# Fitting a two-helix minibinder to a sigma factor

The surface this binder covers is helical, and its chemistry changes along its length. It begins with a long acidic stretch, passes through a zone of mixed charge, and ends in a hydrophobic patch bordered by arginines. It belongs to a sigma-70 family RNA polymerase sigma factor from Eubacteriales, and the sequence here may be just one domain of that protein.

Target: MIELNIKKDYIEKTKEYLKNLRVKLTKKDMLKDEIEILKERQSLNDGIEYGCSIQNSSYKSIADLIESYDTQITHREAQIDKIDFSMRMYEIYSRELTDTEKNIINLRYLKNKRKNGSFEYIAEKLKYSKSQVARMHDEAIEKLAFYIYGEEATYV

Starting binder: DVLREAYREWRRTISGFARQQRRAARRIARLRRQGSNPRELRRFMRLYNRLNVRMGATTEAFLEFVNQ

Here is the predicted structure of the unmutated complex.
Amino acid sequence: MIELNIKKDYIEKTKEYLKNLRVKLTKKDMLKDEIEILKERQSLNDGIEYGCSIQNSSYKSIADLIESYDTQITHREAQIDKIDFSMRMYEIYSRELTDTEKNIINLRYLKNKRKNGSFEYIAEKLKYSKSQVARMHDEAIEKLAFYIYGEEATYV
Amino acid sequence: DVLREAYREWRRTISGFARQQRRAARRIARLRRQGSNPRELRRFMRLYNRLNVRMGATTEAFLEFVNQ
């Protein structure tokens, strides 16, 4: 096995990259909820437009409102598409990690909701010692740093 | 090689949006000939425009990745 000698700056860059992915995933969940609300509002106004179609100056205003909701939905769908692209790139970078390494990274950085991703929690959940989790985490970060940044991340 | 993988993912995503857009265009053409359902025509025209925006956002994400 070739030991990776990863520069400290790139270890920290990799951790920051993973923390930013979590922020994006949280934003995606929020965007999905907002889209659902906007679709409900658009559907309600679509029914009103149908009922008001002939004799009311408010009909033009309602049609403008429906188009406004559509624009807001599209903007949010576009933001989700950017996040989805970022997540597919992470899947590519992480392909060579072991299943255990992926689970540790996911619990530490990406699935950390209300309960923390502490090494104690991860060790309990995956049935390893805290020391084993810390070592596997450090190795996974070094592998990811190399996959993301290449030889630039390594000592010359 | 990571760049080639990013290009393939971009290409896949764009192709998916383009397929949906072609379907929307066919629906738009049919609805225009029928002339009897202006609400559905507007709905599919909005979908067509939405797919343009989504393709643009995907391309922007790809270019940001390439230029990091």

The binder has 68 residues. Helix 1 lies mainly against the hydrophobic patch and its border, while helix 2 runs from the acidic stretch back to that patch. Each round makes one swap in the incumbent, the best design so far, and is judged against it. All the complexes are computer models, so both contacts and outcomes are predictions, not measurements.

## The hydrophobic patch and the acidic stretch

Round 1 makes A6→L in helix 1, and computed binding goes down sharply. The binder's alanine rests against target M89, whereas the leucine version cannot be placed reliably on the target. A larger side chain can add hydrophobic contact only if it has room, and this spot may have little. The starting design remains the incumbent.

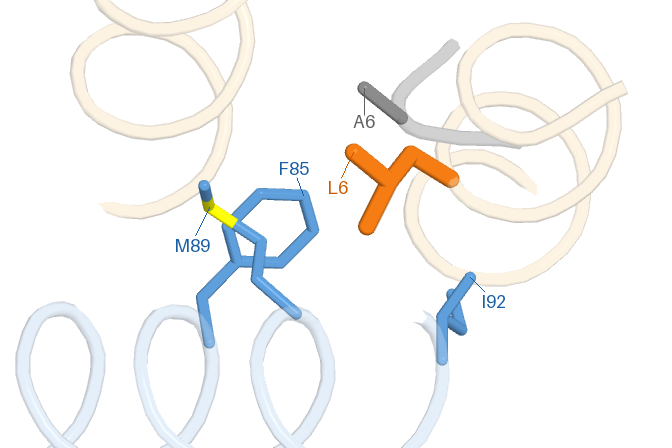
A6→L, with the old side chain in gray, the new one in orange, and target F85, M89 and I92 in blue. Only one of the repeated predictions is pictured each time, with dashes for its possible hydrogen bonds; the text counts only contacts that most of the models share.

In round 2, R42→K in helix 2 is expected to hurt badly. The arginine forms a salt bridge with target E49, but lysine finds no lasting partner. Elsewhere, binder F17 loses contact with target D81, binder R50 loses its hydrogen bond to target T74, and binder R12 comes near the like-charged target R88. Since the swap preserves charge, arginine's reach and broad hydrogen-bonding tip probably matter.

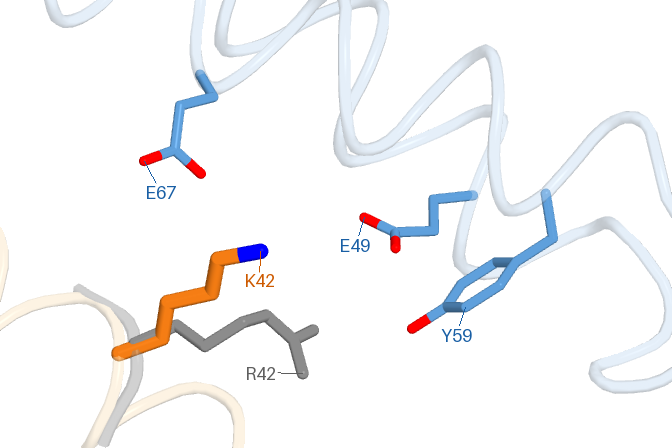
R42→K beside target E49, Y59 and E67.

Round 3 tries R46→E, one turn along helix 2, with a strongly negative predicted effect. The arginine lies against target E67 and D70 and forms salt bridges with them. With glutamate, the model finds no convincing complex, plausibly because an acid now faces other acids.

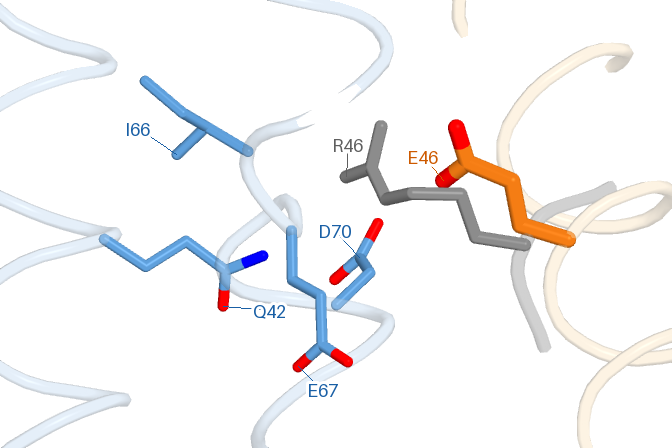
R46→E with target Q42, I66, E67 and D70.

F65→Y, near the end of helix 2, is predicted to diminish binding in round 4. Either ring sits against target M89 and Y93, although binder F17 loses target D81 after the swap. The local contacts do not explain the decline, but the added hydroxyl may be awkward in a mostly nonpolar setting.

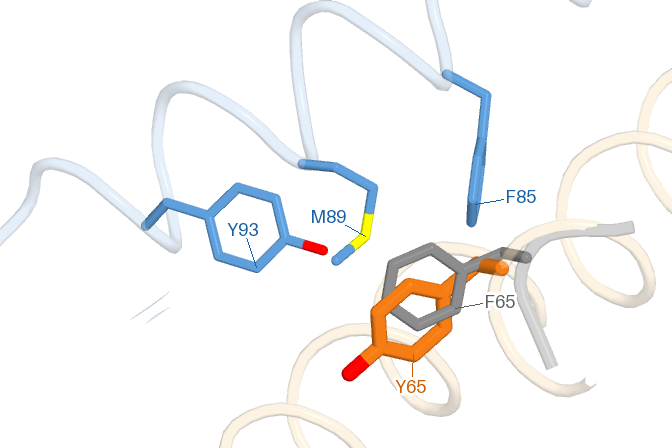
F65→Y next to target F85, M89 and Y93.

## Around target R88, D46 and K82

Round 5 brings T13→E to helix 1, and computed binding falls steeply. The threonine hydrogen-bonds to target R88. Glutamate could in principle make a salt bridge there, yet no dependable bound arrangement emerges. Binder E9 already pairs with that arginine, so another acid a turn away may crowd or repel it.

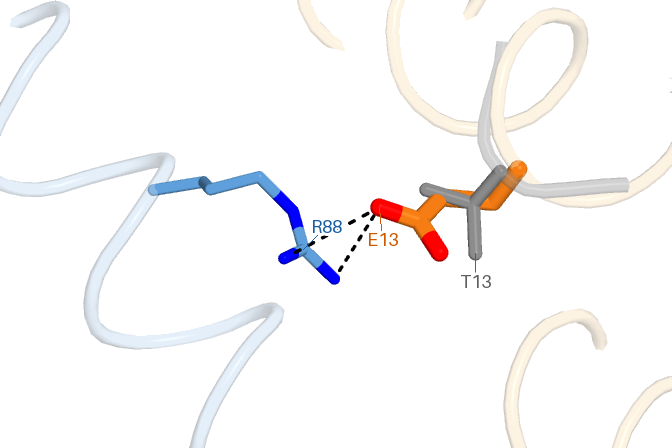
T13→E and target R88.

In round 6, the predicted effect of R39→E, early in helix 2, is heavily negative. The arginine forms a salt bridge with target D46, hydrogen-bonds to its backbone and leans on target Y50. Glutamate leaves the binder's placement uncertain. It cannot donate that hydrogen bond, and its charge is likely to repel the aspartate.

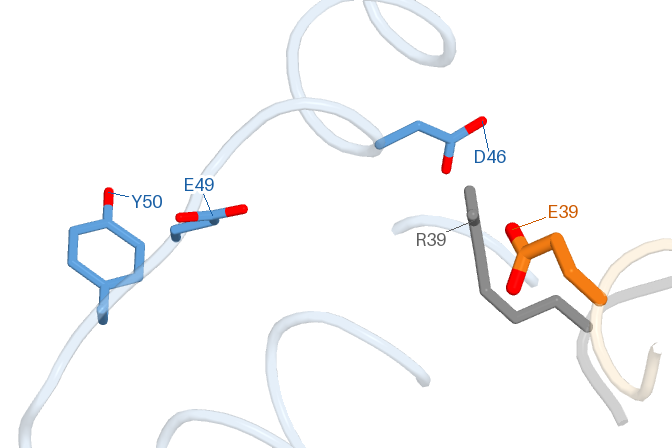
R39→E near target D46, E49 and Y50.

Round 7 makes E60→L in helix 2, which is expected to hurt. The glutamate lies along target K82 and pairs with its charge. Leucine keeps no consistent contact, and binder R12 ends up close to target R88, positive against positive. The lost salt bridge is the simplest explanation.

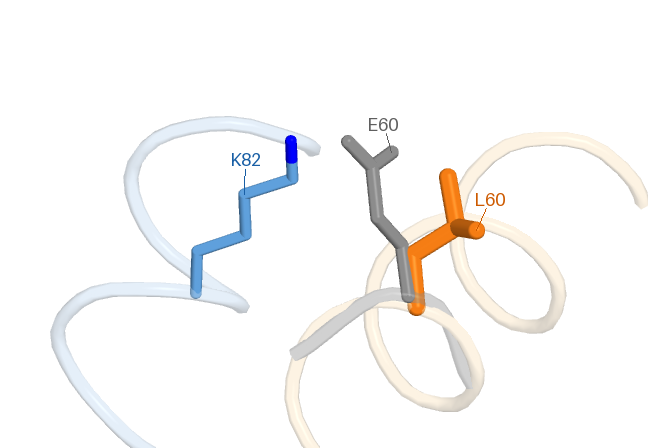
E60→L and target K82.

## The centre of the interface and its flanks

With W10→I in helix 1, round 8 sends computed binding far down. The tryptophan only grazes target F85, and isoleucine has no regular contact with the target, while binder F65 now meets target F85. These small shifts hardly account for such a loss. The large ring may help hold the binder's own helices in position.

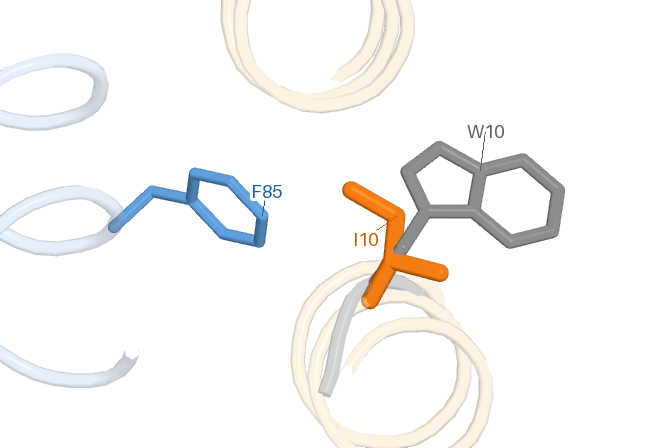
W10→I beside target F85.

Round 9's swap, R54→L in helix 2, is predicted to diminish binding greatly. The arginine stretches across target E77 and D81, forming a salt bridge with the latter. Leucine offers a nonpolar surface but nothing to balance those acids, which may be why the model cannot settle on a complex.

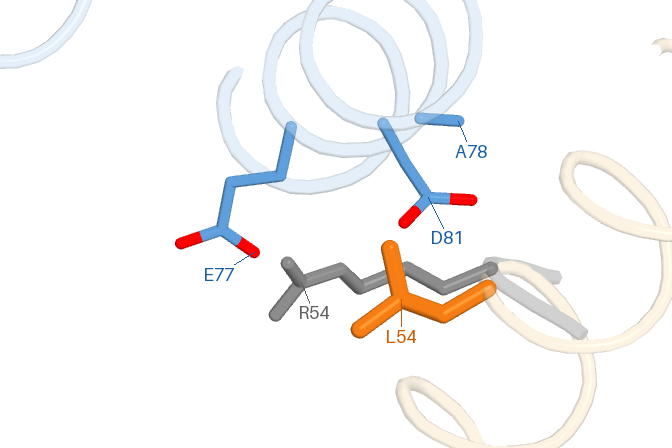
R54→L with target E77, A78 and D81.

Round 10 tries A6→F in helix 1, and the predicted effect is strongly negative. Where alanine touches only target M89, phenylalanine also reaches target I92 and Y93, and binder W10 settles against target F85. Farther away, however, binder F17 loses target D81, binder R50 loses its hydrogen bond to target T74, and binder R54 no longer lies against target E77. Together with the leucine result, this suggests that bulk at position 6 props the surfaces apart. A residue can gain contacts while the interface suffers.

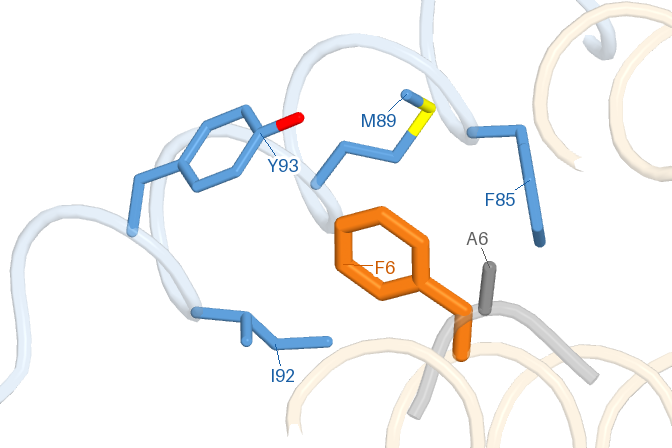
A6→F among target F85, M89, I92 and Y93.

In round 11, R39→N in helix 2 lowers computed binding. Arginine's hold on target D46 and Y50 gives way to glancing contact with target E49 and Y59. Binder F17 again loses target D81, and binder R50 its hydrogen bond to target T74. The penalty is milder than with glutamate, consistent with a site that prefers positive charge to neutral, and neutral to negative.

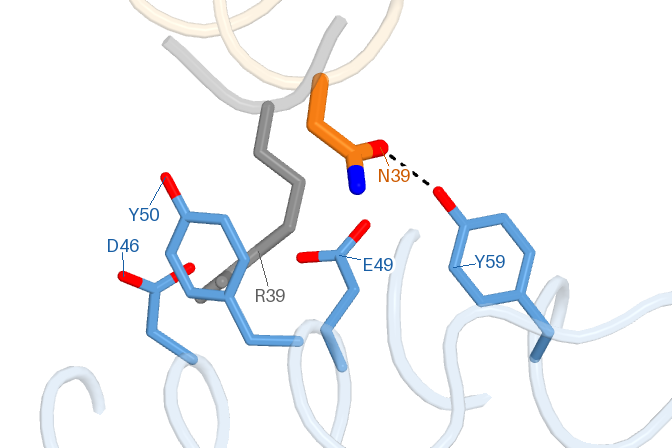
R39→N near target D46, E49, Y50 and Y59.

R54→M in helix 2 is expected to hurt severely in round 12. The arginine's contacts with target E77 and D81 are replaced by a complex too uncertain to interpret. Methionine is longer and more flexible than leucine, so those traits apparently cannot substitute for a charged tip.

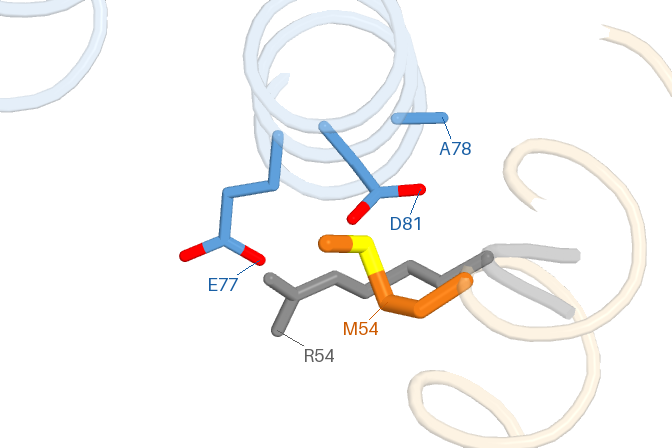
R54→M alongside target E77, A78 and D81.

## From the binder's tips to the mixed-charge zone

Round 13 places V2→W at the start of helix 1, and computed binding plunges. Valine nestles against target Y93, but with tryptophan the binder has no well-defined position. An aromatic ring is often a good neighbour for tyrosine, though this one may simply be too large.

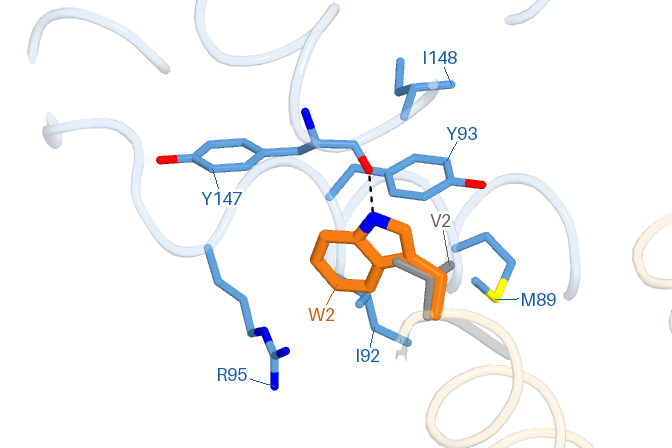
V2→W with target M89, I92, Y93, R95, Y147 and I148.

For E60→Y in helix 2, round 14 gives a negative predicted effect. Tyrosine still lies against target K82, but glutamate's salt bridge is gone, and binder F17 loses target D81. Leucine and tyrosine both fall short, which suggests that the negative charge matters beyond simply touching the lysine.

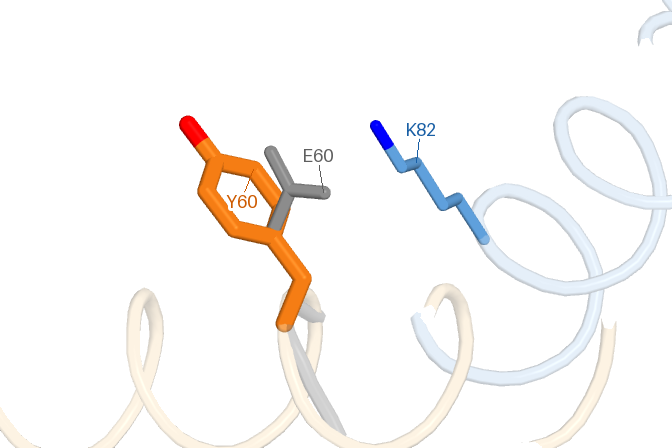
E60→Y beside target K82.

In round 15, R54→Y in helix 2 is predicted to diminish binding drastically. Arginine spans target E77 and D81, while tyrosine yields no trustworthy complex. Branched, flexible and aromatic replacements have now fared alike, pointing to the positive charge they all lack. The incumbent is still the starting design.

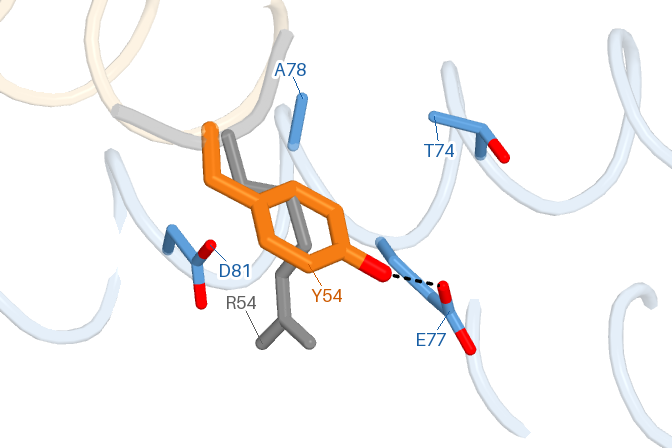
R54→Y near target T74, E77, A78 and D81.

Round 16 makes V2→I in helix 1, which is expected to help. Isoleucine rests against target Y93 just as valine does, so no new partner explains the gain. Its extra carbon may fill the space more snugly without the bulk of tryptophan. The swap is kept, and this design becomes the incumbent.

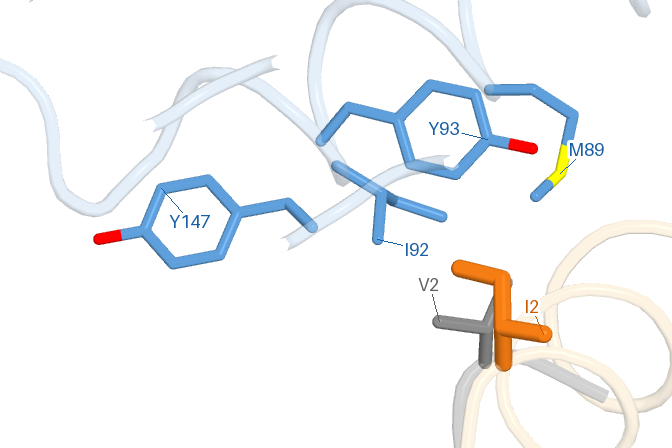
V2→I with target M89, I92, Y93 and Y147.

Round 17 tries F65→V in helix 2, and computed binding goes up. Phenylalanine contacts target M89 and Y93, whereas valine contacts target F85 and M89. Binder W10 also comes to rest against target F85. Given the decline with tyrosine, a smaller side chain may let this end of the binder sit closer. The new incumbent carries both I2 and V65.

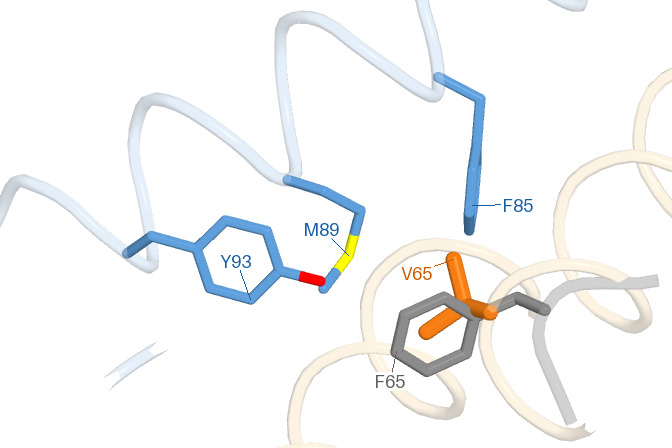
F65→V next to target F85, M89 and Y93.

## The middle of helix 2

In round 18, R50→I has a strongly negative predicted effect. The arginine forms salt bridges with target D70 and E77, hydrogen-bonds to target T74, and lies against T74 and E77. Isoleucine retains only the nonpolar contact with that threonine. Binder R39 also loses its salt bridge and backbone hydrogen bond to target D46, and binder R42 its salt bridge to target E49. Position 50 thus seems to help align the whole arginine row, and the incumbent keeps R50.

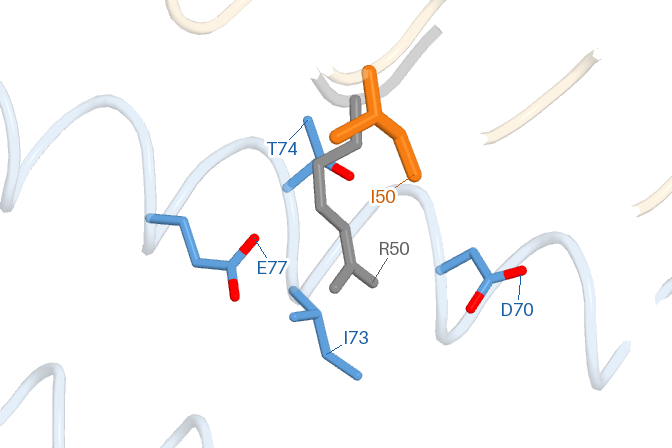
R50→I among target D70, I73, T74 and E77.

Round 19 makes the neighbouring swap L51→M, and computed binding is essentially unchanged. Neither side chain keeps contact with the target, so exchanging one similar-sized hydrophobic residue for another probably leaves the interface alone. The incumbent retains leucine.

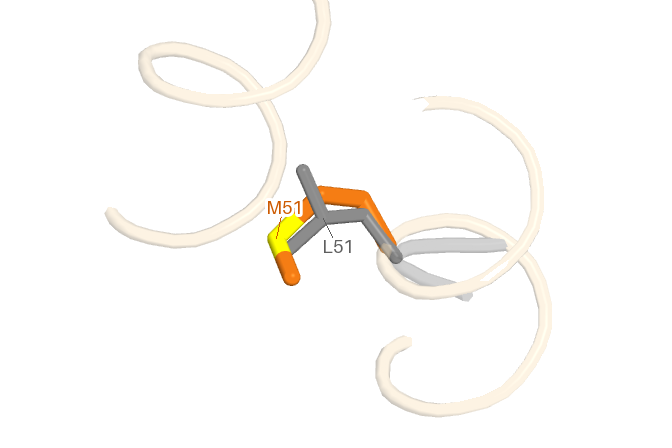
L51→M, with no target residue near enough to be drawn.

## The whole interface

The best design overall comes from round 17 and differs from the start by V2→I and F65→V. Together, these swaps are predicted to boost binding greatly, and the interface is modelled with confidence.

Final binder: DILREAYREWRRTISGFARQQRRAARRIARLRRQGSNPRELRRFMRLYNRLNVRMGATTEAFLEVVNQ

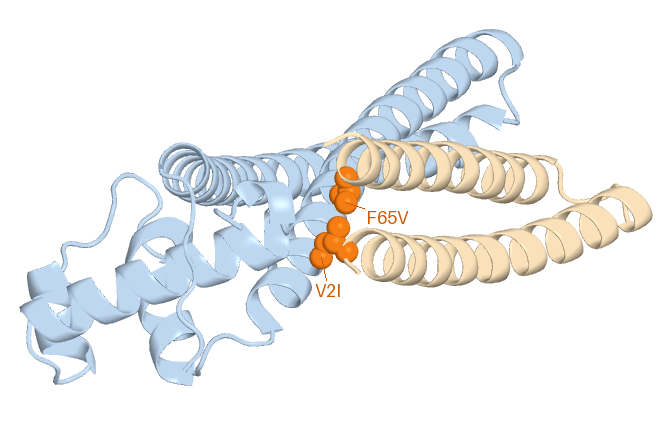
The final complex, with the target in pale blue, the binder in pale orange, and the side chains changed by V2→I and F65→V as orange spheres.

## What this target wants from a binder

Along the acidic stretch, the predictions favor arginines at binder positions 39, 42, 46, 50 and 54. Spaced about a turn apart, they line one face of helix 2 and meet target D46, E49, E67, D70, E77 and D81. Every replacement tried in this row is expected to hurt, even lysine at 42.

Where the target turns positive, the models favor glutamate at binder position 60, opposite target K82, and threonine over glutamate at 13, opposite target R88. Binder E5 and E9 pair with target R95 and R88 respectively, though no swap tests their importance.

At the hydrophobic patch of target F85, M89, I92 and Y93, size appears decisive. The predictions favor a binder with isoleucine at 2, alanine at 6, valine at 65 and tryptophan retained at 10. They argue against large aromatic rings at 2 and 65, added bulk at 6, and trading a salt-bridging side chain for a hydrophobic one.